The target is a Uma2 family endonuclease from Clostridium.

Target sequence: MEVKWVNIPNNVKAYYTEKEFEEIQANFNGKAEYENGEIILASNTSIKHNLIKGNILAALIMYLKGSKCRAYDEQIEVIFKNESELHKYKPDVFVMCDNPEKQGESFLSPPKIIFEVISRSTANHDYITKLYVYQKFGVLEYNIVEQNGFIVQYTLIEGQYQITNTFKGEEIYTSTIFKDLSINLKDIFE

Starting binder sequence: MKIDVLEEAEDYTKLLVTKESTGDTVIAYVYRDEDGSDVVKFIKDGDMSPKDAVEAANEIIELFR

Predicted complex (target, then binder):
């Protein structure tokens, strides 16, 4: 394989169709997401990412037991769709309630709560786009979880995300949606 | 596949990937995480099939490990 610097004139962009995405998704060994004609492919995650995600998922499963809500992980696709936009994401951990609408094995309704476990280097690109999408489509609480032990919590207030909390160190995550949902950060990151 | 670097920025590398046997292309943005996870965003540039785009993604991931 040869890698070299070249100068290429700008070309008119074309977008992948939903059908082309589905074919890529079926043949890629990793996470595939669709962003309004663009395709995002991620390799398998690190042990640390998986541990943090798993700890959050476990805490949510225990809290939601017996309720009308369920927690899911990145194996389940959520479709965010309106007249002009189509996004297909696999959030690391999310909560669905009250028999949400489905399309096959994908959800068509926005989650109540999302947690995304990120690194510093990809945060700026995914963070901005997903923040916009989750706000626009009505995700009530969005938690950005940095692997270094820091959480930023956004809550949807009158159609706009506001930062309602940050958590670090030995603090306790508390949900703005579920009054009694608390998770010690030590149990998330250790 | 042939990989040409179109742009190298602080937090991504923009590539032109060409399947030499057909001349088919795709444009890829590569974002590399600290934990070794790689993210490749594809922008359709030409006639590269979905199957060939997956092969390109796998080669890019291997190249940047």
């Amino acid at each position: 394989m040869e890698v070299k610097w070249v100068n290429i004139p700008n070309n008119v962009k074309a977008y992948y169709t939903e059908k082309e995405f589905e074919e890529i998704q079926a043949n890629f060994n990793g996470k595939a997401e669709y962003e309004n004609g663009e395709i995002i492919l991620a390799s398998n995650t690190s042990i640390k990412h998986n541990l943090i995600k798993g700890n959050i998922l476990a805490a949510l499963i225990m809290y939601l037991k017996g309720s009308k809500c369920r927690a899911y992980d990145e194996q389940i696709e959520v479709i965010f769709k309106n007249e002009s936009e189509l996004h297909k994401y696999k959030p690391d951990v999310f909560v669905m309630c009250d028999n949400p609408e489905k399309q096959g094995e994908s959800f068509l309704s926005p989650p109540k709560i999302i947690f995304e476990v990120i690194s510093r280097s990809t945060a700026n690109h995914d963070y901005i786009t997903k923040l916009y999408v989750y706000q626009k489509f009505g995700v009530l609480e969005y938690n950005i979880v940095e692997q270094n032990g820091f959480i930023v919590q956004y809550t949807l207030i009158e159609g706009q995300y506001q930062i309602t909390n940050t958590f670090k160190g030995e603090e306790i995550y508390t949900s703005t949606i579920f009054k009694d949902l608390s998770i010690n950060l030590k149990d998330i990151f250790e | 596949m042939k990989i040409d670097v179109l742009e190298e920025a602080e937090d991504y590398t923009k590539l032109l990937v060409t399947k030499e046997s057909t001349g088919d292309t795709v444009i890829a943005y590569v974002y590399r995480d600290e934990d070794g996870s790689d993210v490749v965003k594809f922008i359709k540039d030409g006639d590269m099939s979905p199957k060939d785009a997956v092969e390109a993604a796998n080669e890019i991931i291997e190249l940047f490990r």

All structures and outcomes here come from computed predictions, not from binding measurements.

The first variant carries E8F+D35N, and the modelled interface deteriorates against the starting baseline. Binder position 8 makes no steady target contact either way. Loop residue D35 hydrogen-bonds to target S46 and Q147, whereas N35 engages S46, H49 and V117. Bonds to target S119, S121 and H125 disappear as others form, so losing the charge may unsettle this region.

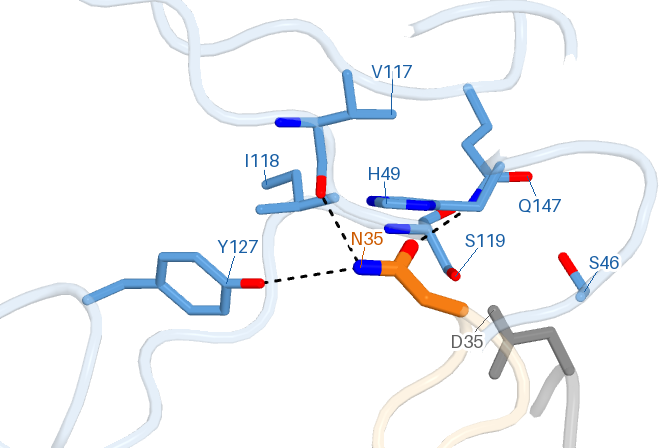
D35N near target S46, H49, V117 and Q147, with the old binder laid onto the new pose (old side chain gray, new orange, target blue). The close-ups each come from a single predicted structure, whose polar contacts are dashed; the discussion ignores those that don't recur across predictions.

With F42D+L63V, the modelled interface also deteriorates. The binder's F42, in strand 4, packs against target Y16 and L41 and pairs with the backbone of I39, while its L63 has no steady contact. The variant cannot be placed reliably, but putting a charge against hydrophobic side chains is a plausible cost.

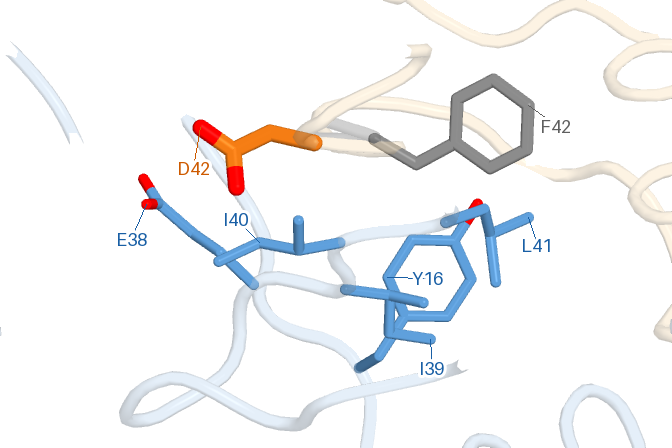
F42D laid onto the baseline pose, beside target Y16, I39 and L41.

K2W+P50Y makes the modelled interface deteriorate sharply. Binder K2 has no steady partner, but P50, in the helix, rests against target E20, E23 and I24. The new pose is uncertain, though a bulky aromatic ring may not fit where compact proline does.

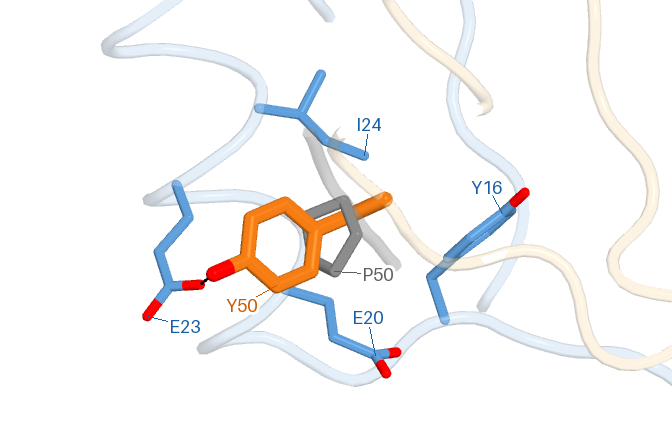
P50Y beside target E20, E23 and I24.

Y12Q+E34Y leaves the modelled interface about the same. Binder position 12 stays out of steady contact. Loop residue Y34 gains packing and a backbone hydrogen bond with target S119, but its neighbors D33 and D35 lose some contacts, so gains and losses may cancel.

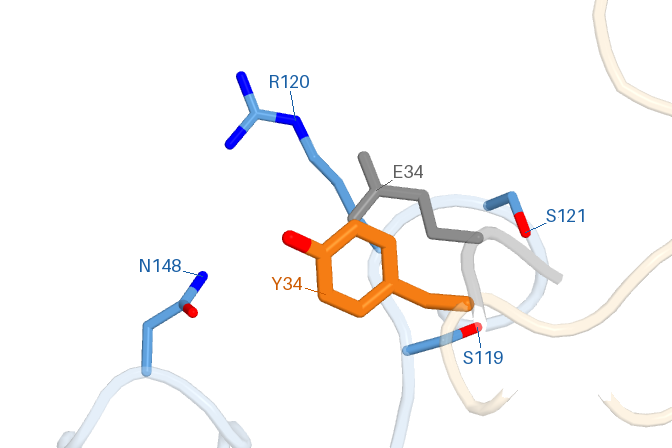
E34Y beside target S119, R120 and S121.

After R65L, the modelled interface is essentially unchanged. Neither side chain at the binder's C-terminus steadily engages the target. The hydrogen bond from binder D11 to target H125 disappears, suggesting that it is dispensable.

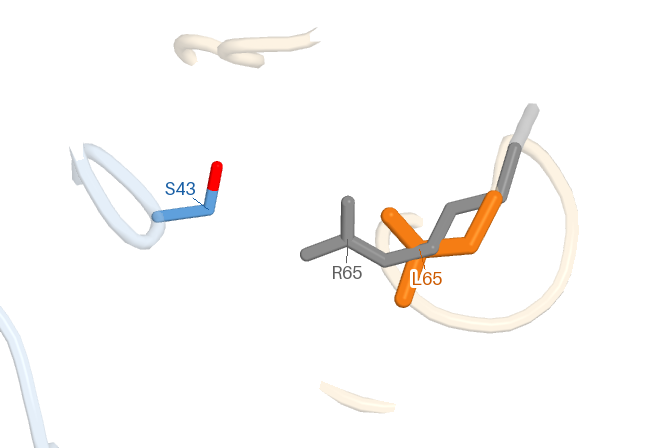
R65L shown with target S43.

F42N+P50R brings a large deterioration of the modelled interface, and no dependable pose emerges. Polar asparagine replaces the ring that lies against target Y16 and L41, while long, charged arginine replaces the proline beside target I24. Either could spoil the packing, and their effects cannot be separated.

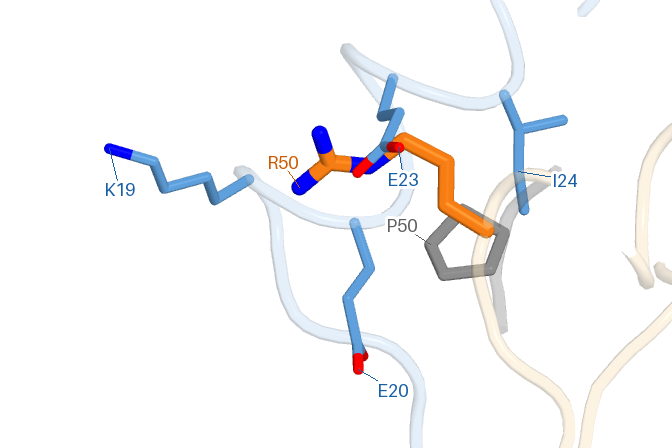
P50R laid onto the baseline pose, near target E20, E23 and I24.

With L63Y+R65N, the modelled interface holds steady. Both positions, at the end of the binder, lack a consistent target contact before and after, which probably explains their tolerance of different chemistry.

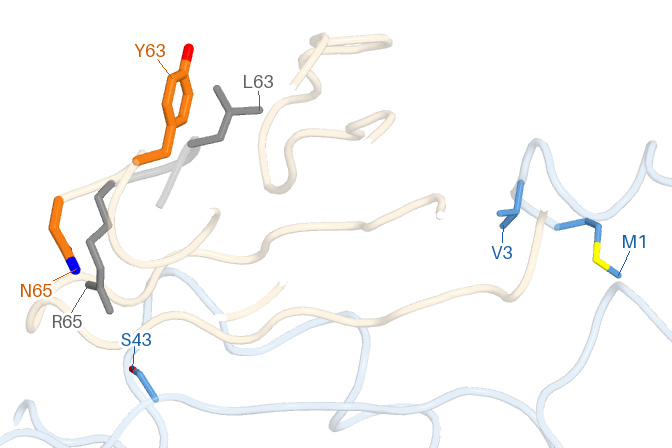
L63Y+R65N shown with target M1, V3 and S43.

D4T+D11L makes little difference to the modelled interface. Binder position 4 has no steady partner. Leucine at loop position 11 cannot keep the aspartate's hydrogen bond to target H125 and only grazes R120, again suggesting that this bond matters little.

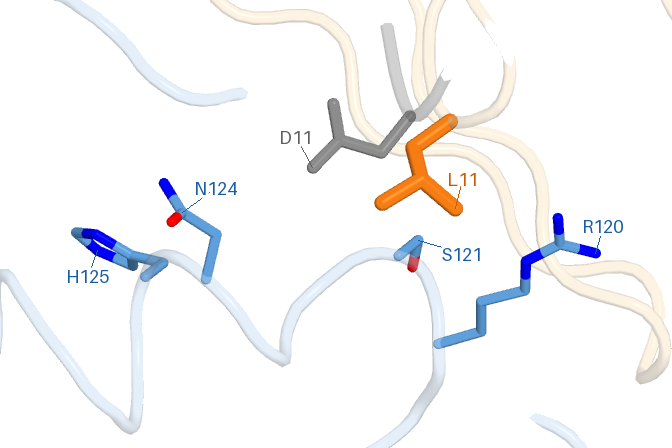
D11L near target R120 and H125.

R65N alone leaves the modelled interface much as it was. Like arginine and leucine, asparagine finds no lasting target contact here. The starting design remains the baseline.

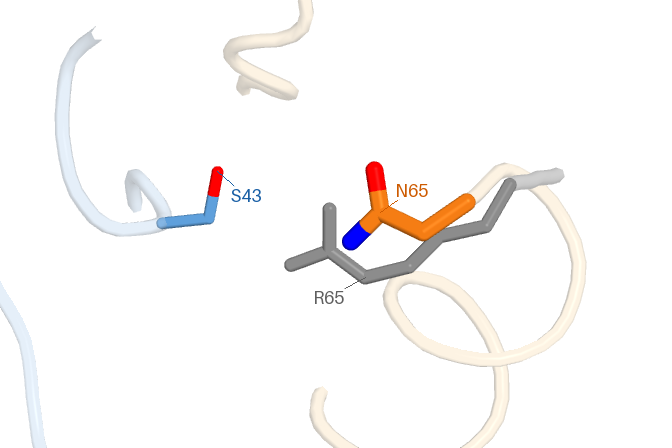
R65N shown with target S43.

Under P50K+E59D, the modelled interface deteriorates severely, and the binder's placement becomes uncertain. Its E59 has no steady contact to lose, which points toward position 50. Lysine might seem a match for acidic target E20 and E23, but a compact fit appears to matter more than complementary charge.

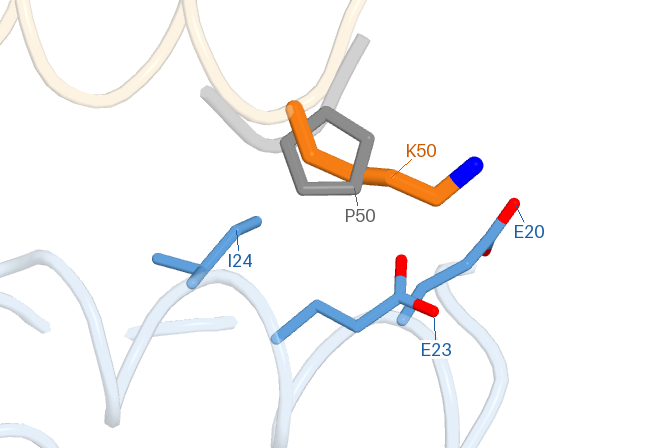
P50K beside target E20, E23 and I24.

K44H produces no real change in the modelled interface. In this binder loop, histidine keeps the packing against target Y15 and Y16 but gives up the A14 contact and the salt bridge to E20. Contact with the tyrosines may be the position's more useful job.

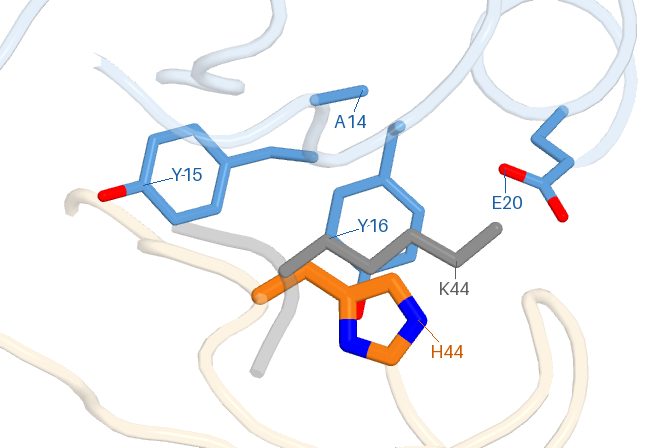
K44H beside target A14, Y15, Y16 and E20.

With V5L+P50N, the modelled interface deteriorates. Binder L5 picks up target V3, while N50 packs against target E23 and I24 and hydrogen-bonds to E23, but loses E20. The setback is milder than in the variants with tyrosine, arginine or lysine at 50, consistent with a site that penalizes bulk and prefers proline's rigid shape.

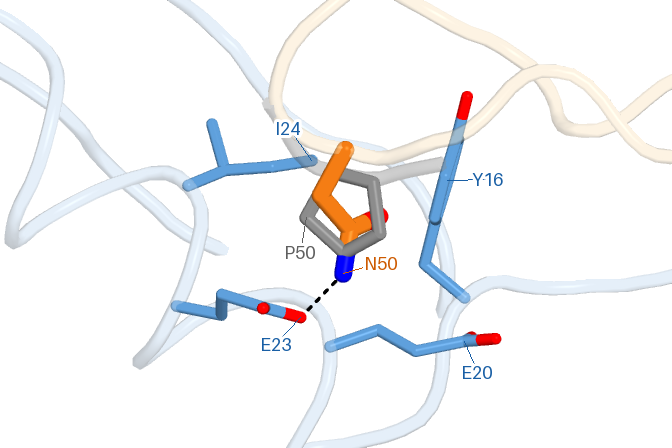
P50N beside target E20, E23 and I24.

D38V improves the modelled interface greatly and becomes the baseline. This strand 4 residue keeps its backbone pairing with target S43 and adds a further backbone hydrogen bond to it, while binder V39 now packs against target A42. Valine favors an extended strand far more than aspartate does, so it probably helps by steadying the pairing between binder and target strands.

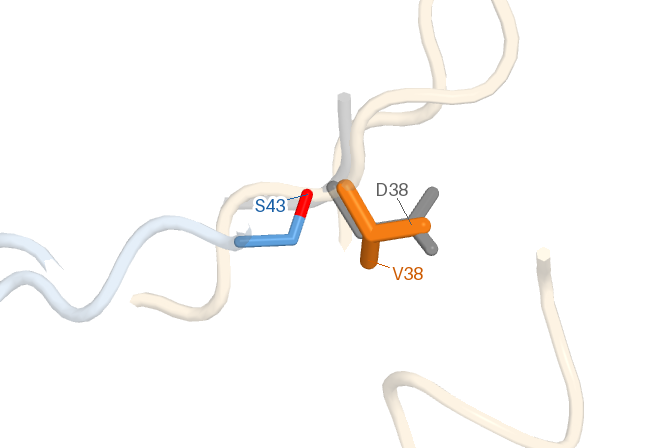
D38V beside target S43.

Adding E34Y+S37H causes the modelled interface to deteriorate steeply. In this baseline, binder E34 forms a salt bridge with target R120, which tyrosine exchanges for a backbone hydrogen bond. Binder H37 reaches target T45 and S46, while D33 loses its bond to target S119. E34Y is tolerated in the earlier variant, where there is no salt bridge to lose, so the cost may come from that loss, from the larger H37, or from both.

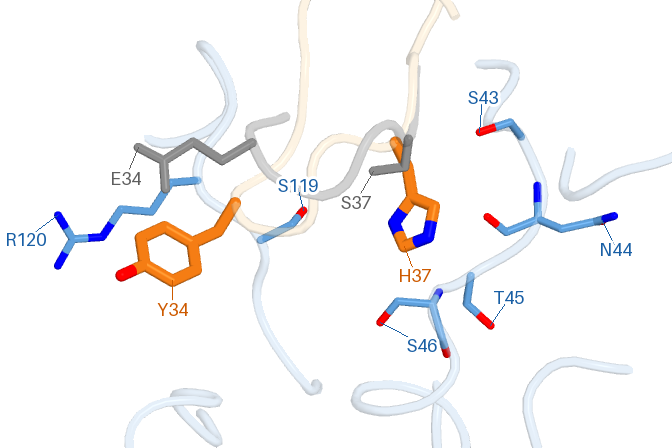
E34Y+S37H near target T45, S46 and R120, with the old binder laid onto the new pose.

With I3F+R32S, the modelled interface improves, and both substitutions join D38V in the baseline. Binder position 3 has no steady contact in either form. In strand 3, S32 only brushes target S121, where R32 made a backbone hydrogen bond, but neighboring D33 gains a bond to the backbone of target R120. A smaller residue may let D33 settle better, though the contacts do not clearly explain the gain.

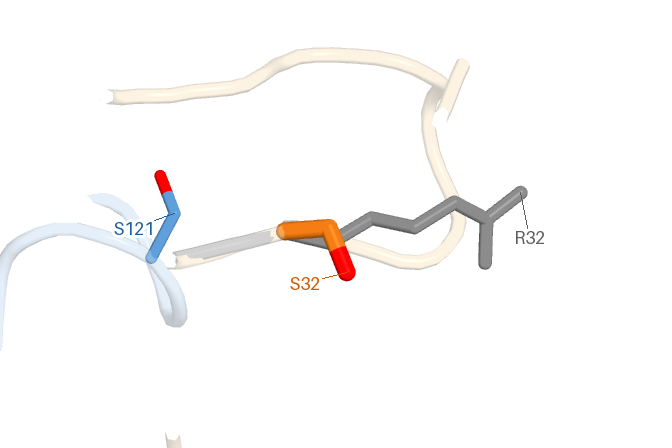
R32S beside target S121.

S32N+A57I leads to a large deterioration of the modelled interface. Binder position 32 still only skims target S121. In the helix, I57 packs against target F28 and L41, which alanine scarcely reaches, but binder V54 loses its contact with F28. The added bulk may wedge the helix out of position, so a new contact need not be a benefit.

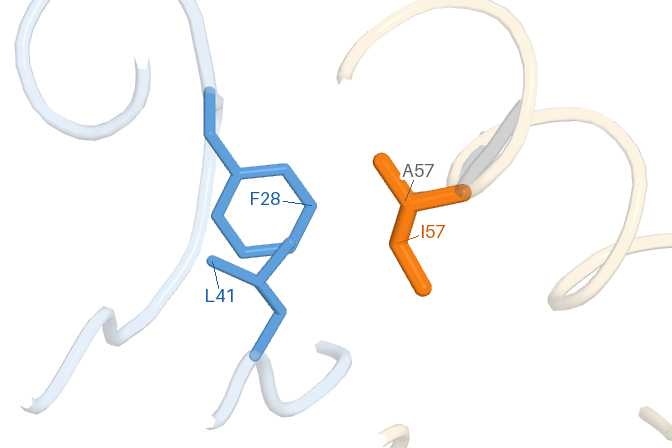
A57I beside target F28 and L41.

F42I+A53V improves the modelled interface, and both substitutions are kept. Binder I42 retains the packing against target Y16 and the backbone pairing with I39, though not the L41 contact. Unlike aspartate or asparagine, it keeps the position hydrophobic. In the helix, V53 packs against target I24, which alanine only grazes, while P50 loses contact with target E20. A strand-favoring isoleucine and fuller helix packing could each contribute.

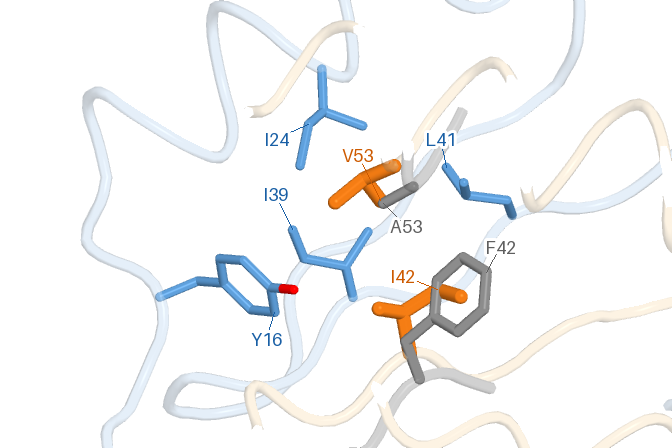
F42I+A53V beside target Y16, I24, I39 and L41.

The best design overall carries I3F+R32S+D38V+F42I+A53V. Its modelled interface is greatly improved over the start and is predicted with confidence.

Final binder sequence: MKFDVLEEAEDYTKLLVTKESTGDTVIAYVYSDEDGSVVVKIIKDGDMSPKDVVEAANEIIELFR

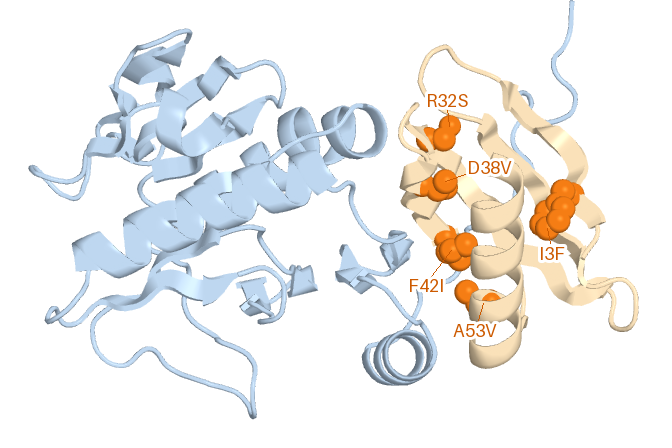
The whole final complex, with the target pale blue, the binder pale orange and the substituted side chains as orange spheres.

Against this target, the predictions favor a binder strand whose positions 38, 40 and 42 pair with the backbone of target S43, L41 and I39. Strand-forming valine is preferred to aspartate at 38, and a hydrophobic side chain suits 42, against target Y16. The binder helix covers target I24 and F28 with nonpolar residues: proline at 50, valines at 53 and 54, and isoleucine at 61, with a small alanine retained at 57. Polar contacts come from binder D33, bonding to target S119 and S121, and from D35, bonding to target S46. Either lysine or histidine at binder position 44 can lie against target Y15 and Y16.

The predictions disfavor variants that replace binder P50, especially with something large, or that put a polar residue at 42, bulk at 57, asparagine at 35, or larger rings at 34 and 37 together, although each of these warnings rests on paired substitutions. Changes at binder positions 63 and 65 have little predicted effect.